The target was a fibronectin type-III domain from the human collagen alpha-1(XX) chain. The site lay across several of its beta strands and the adjoining loops, where a hydrophobic patch was bordered by polar and charged side chains. The binder was a nanobody.

Target sequence: SPSQLSMTELPGDAVQLAWVAAAPSGVLVYQITWTPLGEGKAHEISVPGNLGTAVLPGLGRHTEYDVTILAYYRDGARSDPVSLRYTPST

Starting nanobody: ELQLVESGGGLVQAGGSLTVSCAASGFTVSDYYMGWSRQAPGKERELVAYISLFGTTIYEDTVKGRFTISRDNAKNTLYLQMNSLKPEDTAMYYCARYTIYRNGNDYWGQGTQVTVSG

The two are predicted to dock like this:
Amino acid sequence: SPSQLSMTELPGDAVQLAWVAAAPSGVLVYQITWTPLGEGKAHEISVPGNLGTAVLPGLGRHTEYDVTILAYYRDGARSDPVSLRYTPST
Amino acid sequence: ELQLVESGGGLVQAGGSLTVSCAASGFTVSDYYMGWSRQAPGKERELVAYISLFGTTIYEDTVKGRFTISRDNAKNTLYLQMNSLKPEDTAMYYCARYTIYRNGNDYWGQGTQVTVSG
């Protein structure tokens, strides 16, 4: 599984998620979702497995999210998901 | 009842094109992350194409630019368009539906054979 998840706020209501790779060379895709804990739609981005960061657009102020990442390996297996709770600053 | 049925495999000459299909029942293809994997005899299975819930596509390096994953929501079907085929693309091709739940199961079809001669 990916590890050491962290969030960094960026200008323009964007947030960067960073992580340590699940395995150095075995990941094809990281799937990242962020889901508001209240009402609202889940959001998603998928990035190539050679990345360790992704920019998440469109998080709402004052909204708590479950931010989840998992890896799809080149052999078709997937990791356990890893999550954190995150609320953008006002 | 959840089912994934691949079809459209066959024999094709090197340099040719082929589209394989995966007809889904028991769920809506646009509600799930899906992909195509392949396995040749004596080789490990490899994930060659992935499509996210919202349509983002990612490909294994050796097929990138030649293969295209897509889905048709009206027909509830996942596709893999394969162009510029090479003998090393010869394999059984499987479609998969990936779980969105932590302890859920992924589902696989029975596969369709693609054989590239040349």

Residues are numbered sequentially along each chain, not by an antibody scheme. All structures and effects of substitutions were computed, not measured.

In the starting model, the binder's CDR2 lay over target V29, E44 and S46 through P48, while its CDR3 reached target Y72, R78 and P81. Binder framework residue L47 touched target L28 and shared a backbone hydrogen bond with target R74. Each round modified the best design so far, the incumbent, and was judged against it.

Round 1 tried Y50E+G104A. Binder Y50, in CDR2, rested against target V29, S46 and Y72 and hydrogen-bonded to Q31 and S46, while G104 in CDR3 grazed target R78. The pair was expected to lower affinity and was dropped. The variant had no reliable placement on the target. Trading a ring for a charge beside a hydrophobic patch was a plausible cause, though neither substitution was tested alone.

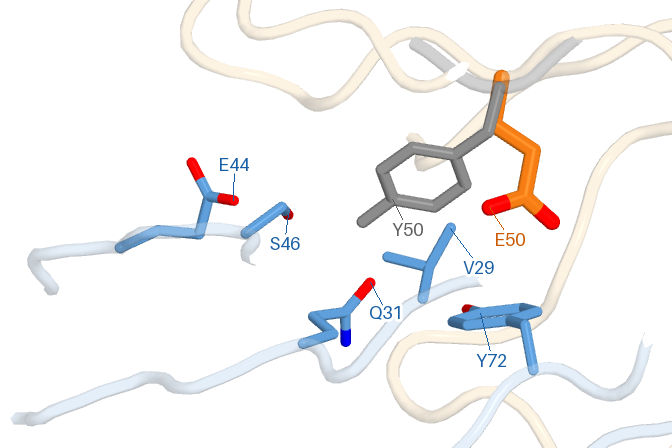
Y50E overlaid on the earlier pose, with the old side chain gray, the new one orange, and target V29, Q31, E44, S46 and Y72 blue. The close-ups each come from a single predicted structure, whose polar contacts are dashed; a bond that most other predictions lack is treated as absent in the text.

Round 2 made I58K in CDR2, where the isoleucine nestled against target V29, S46, V47 and P48. With lysine there, the binder was predicted to bind less tightly, so the starting design stayed. No dependable pose emerged. This largely nonpolar surface probably offered little compensation for stripping water from a charged side chain.

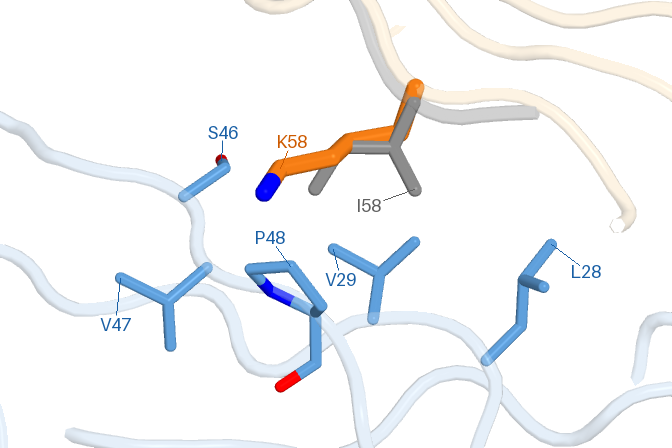
I58K overlaid on the earlier pose, beside target L28, V29, S46, V47 and P48.

Round 3 combined Y33F+I58F. Binder Y33, in CDR1, leaned on target Q31 and E44, and I58 covered the patch around target V29. Predicted binding was worse than the incumbent's, and both were discarded. The pose was uncertain, but a rigid ring may have fitted poorly at position 58, or the lost hydroxyl at 33 may have mattered.

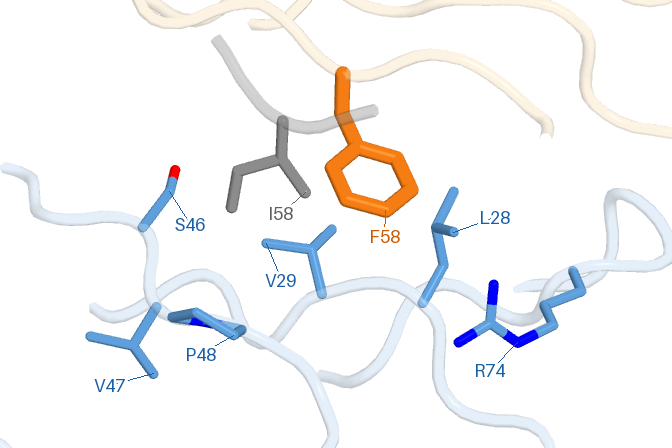
I58F with target L28, V29, S46, V47, P48 and R74.

Round 4 introduced F54H+R102I. Binder F54 in CDR2 touched target E44, and R102 in CDR3 touched target P81. The change increased predicted affinity, and this design became the incumbent. Both new residues kept the same partners. Elsewhere, binder D106 gained a hydrogen bond to target Y72, binder Y50 lost contact with that tyrosine, and binder S52 lost its hydrogen bond to target E44. Polar histidine plausibly suited a glutamate, and nonpolar isoleucine a proline, but their contributions could not be separated.

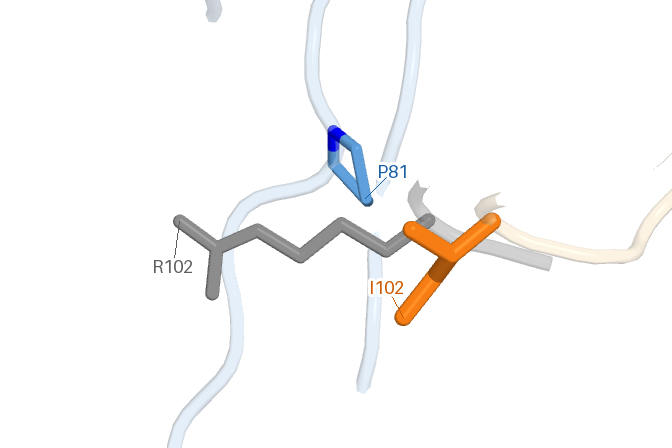
R102I beside target P81.

Round 5 tried S52L+I58Y in CDR2. Binder S52 only brushed target S46, whereas I58 now contacted target L28, V29, S46, V47 and P48. If both were made, the prediction ran, the binder would bind far worse, so neither was kept. The model settled on no clear arrangement. Both substitutions added bulk, which may have crowded CDR2 off the strands.

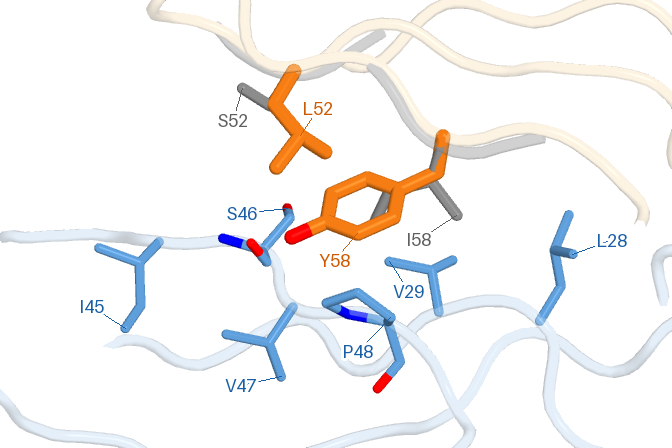
S52L+I58Y overlaid on the earlier pose, near target L28, V29 and I45 through P48.

Round 6 made L53F+Y59F+T99R. In CDR2, L53 lay against target E44 and Y59 skimmed target L28, while T99 in CDR3 met target R78. The trio was expected to lower affinity sharply and was rejected. Arginine beside a target arginine could have caused repulsion, but without a trustworthy pose that remained a guess.

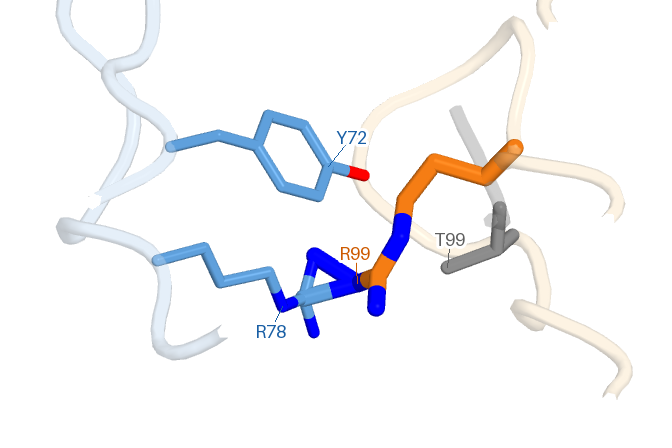
T99R with target Y72 and R78.

Round 7 tested Y33L+S52Y+H54N. Binder Y33 touched target Q31 and E44, by now hydrogen-bonding to the latter. Binder S52 sat at the edge of target S46, and H54 contacted target E44. With these substitutions, the modelled binder appeared to bind much less tightly, and the incumbent stood. Its position on the target was unresolved. A large ring replacing serine and the loss of a hydrogen-bonding group at 33 were both possible causes.

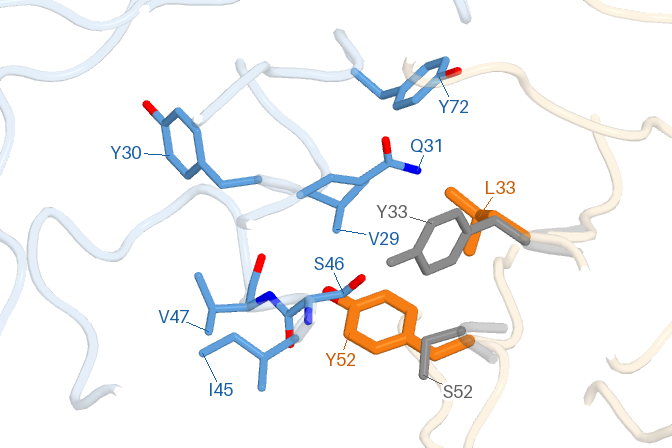
Y33L and S52Y overlaid on the earlier pose, near target V29, Q31, S46 and Y72.

Round 8 brought S52Y+T99D+G104Y. Binder S52 lightly touched target S46, while T99 lay against target R78 and the backbone of G104 hydrogen-bonded to that arginine. Computed binding was far worse than the incumbent's, and the set was dropped. No convincing complex formed in the model. Every variant enlarging position 52 had fared badly, hinting at limited room there, although each carried other substitutions.

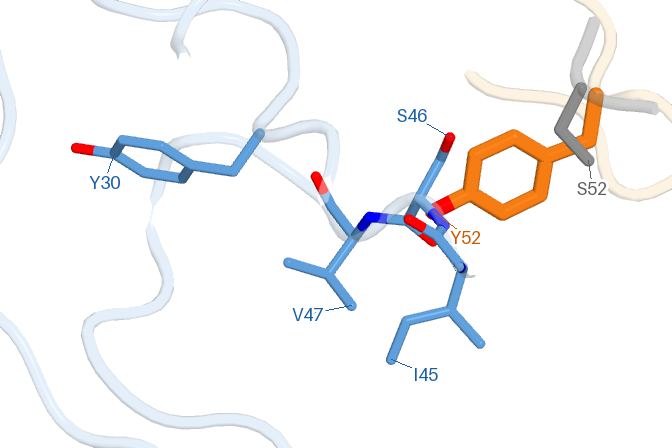
S52Y overlaid on the earlier pose, beside target Y30, I45, S46 and V47.

Round 9 paired Y33L+I100V. Binder Y33 contacted target Q31 and hydrogen-bonded to target E44, while I100 in CDR3 had no consistent partner. The change greatly decreased predicted affinity and was not kept. There was no reliable pose to inspect. Leucine's side chain could not have bonded to the glutamate, which may have contributed, though valine could also have altered the CDR3 loop.

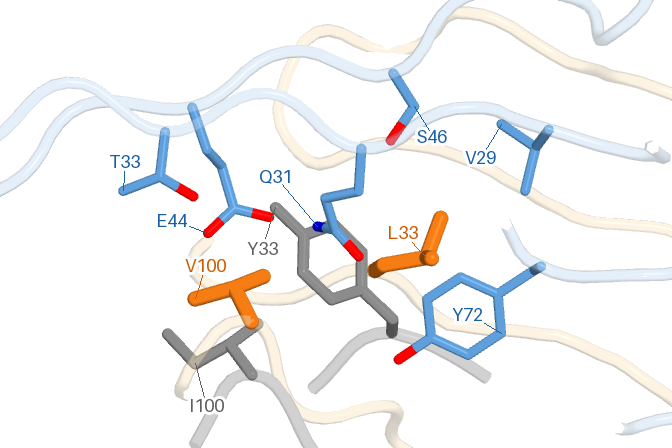
Y33L+I100V with target V29, Q31, T33, E44, S46 and Y72.

Round 10 reworked CDR3 with Y98L+Y101D+D106W. Binder Y98 rested on target Y72, Y101 grazed target R78, and D106 formed a hydrogen bond with target Y72 and a salt bridge with R78. If all were made, the binder was predicted to bind about equally well, so the incumbent stayed.

Binder L98 still met target Y72, D101 made a backbone hydrogen bond to target R78, and W106 lay across target Y72, G76 and R78. Binder E60 also reached target R74. The new contacts may have roughly repaid the lost polar bonds.

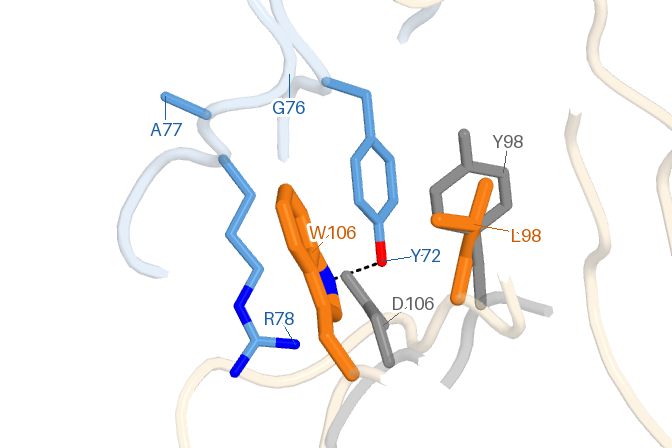
Y98L and D106W with target Y72, G76, A77 and R78.

Round 11 made Y33N alone, replacing the CDR1 tyrosine that pressed on target Q31 and E44 and hydrogen-bonded to the glutamate. The substitution was expected to raise affinity substantially, and it was carried forward.

Binder N33 kept a hydrogen bond to target E44 without the ring's packing. Binder H54 gained a hydrogen bond to that glutamate's backbone, and T99 gained a backbone hydrogen bond to target Q31. In exchange, the binder lost the bonds from Y50 to target Q31 and from G104 to target R78, along with I58's contact with target S46. A shorter residue that could still bond probably let the loops settle differently against the strands. That would fit the earlier phenylalanine and leucine variants, whose side chains offered no such bond.

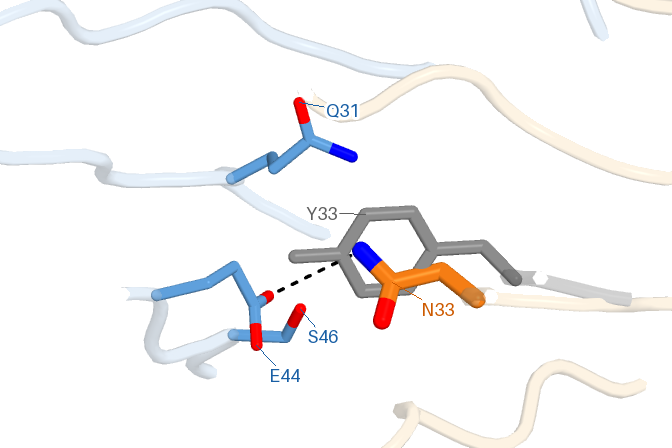
Y33N with target Q31, E44 and S46.

Round 12 tried Y50P+T99N+I100L. Binder Y50 lay on target V29 and hydrogen-bonded to S46, T99 had its backbone bond to target Q31, and I100 skimmed target Q31, T33, A42 and E44. With this set, the binder was predicted to bind far less tightly, and it was discarded. The variant could not be placed with confidence. Proline was the likeliest suspect, since it removed both ring and hydroxyl and tends to disrupt strands, but its effect was not isolated.

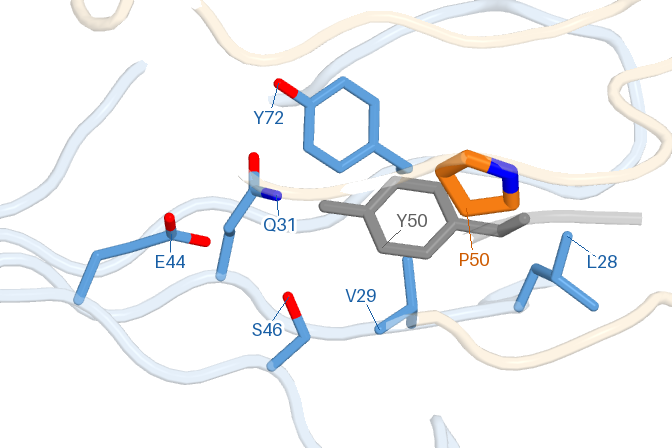
Y50P with target L28, V29, Q31, E44, S46 and Y72.

Round 13 tested I100F, at the CDR3 position that loosely touched target Q31, T33, A42 and E44. Predicted binding was worse than that of the incumbent, which remained. Binder F100 settled against target T33 and E44. This polar spot was probably a poor home for a hydrophobic ring, despite the firmer contact.

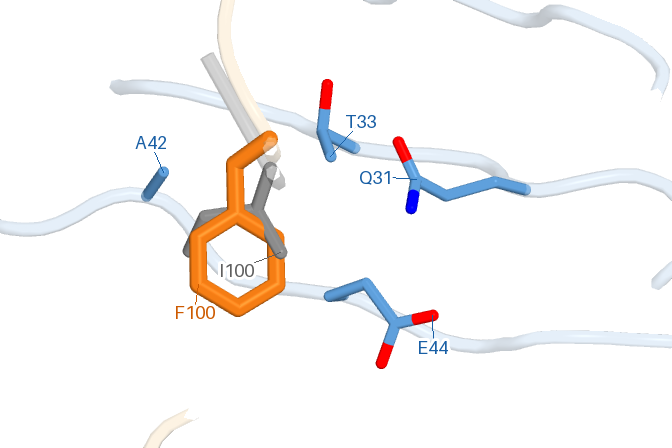
I100F with target Q31, T33, A42 and E44.

Round 14 made I100F+Y101V. Binder I100 had those same light contacts, and Y101 had no lasting contact with the target. The change decreased computed affinity and was dropped. Binder F100 lay against target E44, and V101 just reached target R78. The valine apparently did not relieve the mismatch between ring and carboxylate.

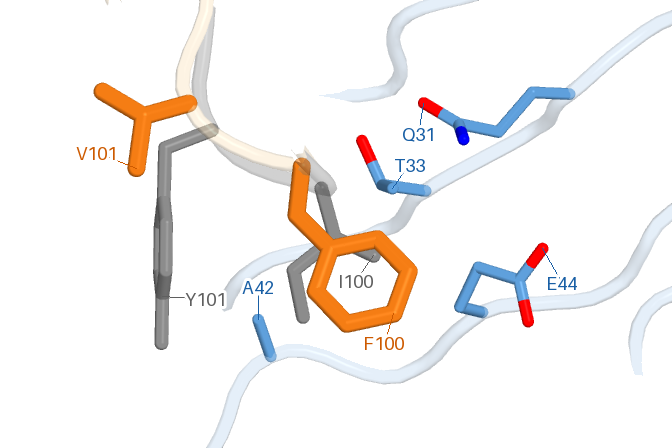
I100F+Y101V with target Q31, T33, A42 and E44.

Round 15 paired I58M+T99Y. Binder I58 covered target L28, V29, V47 and P48, and T99 bonded through its backbone to target Q31. If both were made, the binder was expected to bind worse, so neither was retained. Binder M58 picked up target S46 but lost L28, while Y99 preserved the backbone bond. Flexible methionine may have fitted less snugly than branched isoleucine, but such similar contacts did not clearly explain the result.

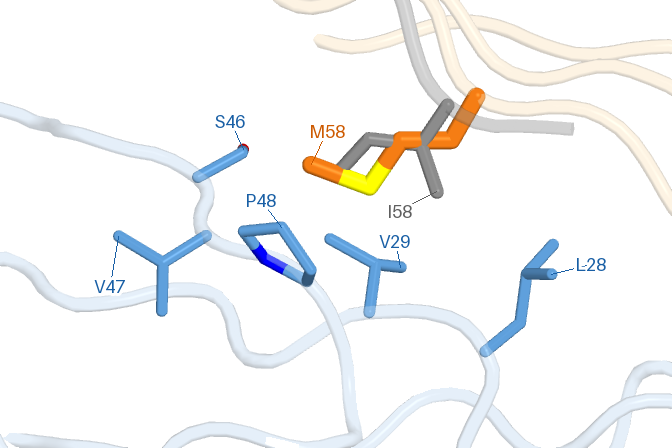
I58M with target L28, V29, S46, V47 and P48.

Round 16 changed consecutive CDR3 residues with Y98I+T99V+I100F. Binder Y98 rested on target Y72, T99 had its backbone bond to target Q31, and I100 brushed target Q31, T33, A42 and E44. Together the substitutions were expected to raise affinity, and the variant became the incumbent.

Binder I98 still touched target Y72, the backbone of V99 bonded to target R78, and F100 now lay among target V29, Q31, L70 and Y72. Binder L47, I58 and E60 gained contacts with target Y72, S46 and R74, respectively. The phenylalanine that had hurt predicted binding beside target E44 thus occupied a more hydrophobic site. A smaller residue at 98 may have made room while the change at 99 helped the loop shift, but the gain belonged to the combination.

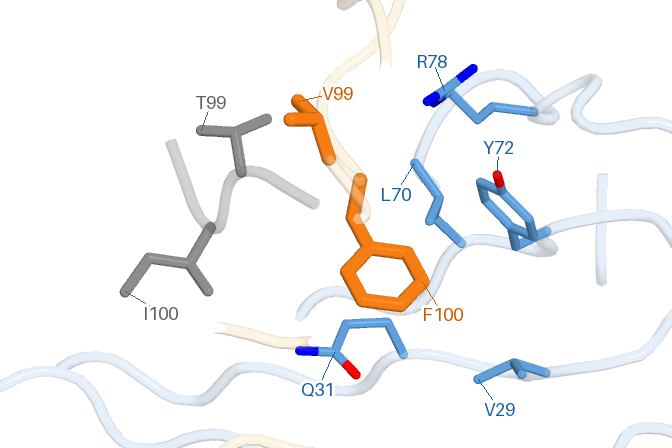
T99V and I100F, with the old binder overlaid on the new pose, near target V29, Q31, L70, Y72 and R78.

The best design overall was this one, carrying Y33N+F54H+Y98I+T99V+I100F+R102I. It had a confidently modelled interface and was predicted to bind far better than the starting nanobody.

Final sequence: ELQLVESGGGLVQAGGSLTVSCAASGFTVSDYNMGWSRQAPGKERELVAYISLHGTTIYEDTVKGRFTISRDNAKNTLYLQMNSLKPEDTAMYYCARIVFYINGNDYWGQGTQVTVSG

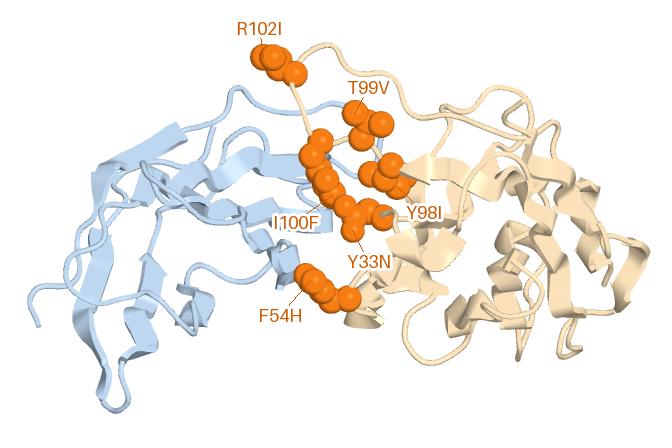
The whole final complex, with the target pale blue, the binder pale orange, and side chains that differ from the start as orange spheres.

The predictions favored a binder that covered this target's hydrophobic patch and met its rim with polar groups. On the patch, that meant isoleucine at binder position 58 against target L28, V29, V47 and P48, tyrosine at 50 against target V29 and S46, and leucine at 47 against target L28 and Y72. Phenylalanine at 100 was favored alongside I98 and V99, where it could reach target L70 and Y72. At the rim, target E44 was best served by a short hydrogen-bonding residue at binder position 33, with H54 bonding to its backbone. Binder E46 and E60 formed salt bridges with target R74, and D106 with target R78, although tryptophan at 106 was tolerated in one combination.

The predictions argued against lysine at binder position 58 and against a ring at 100 that landed on target E44. On weaker evidence from combined substitutions, they also disfavored aromatics or methionine at 58, replacing Y50, adding bulk at 52, and purely nonpolar side chains at 33.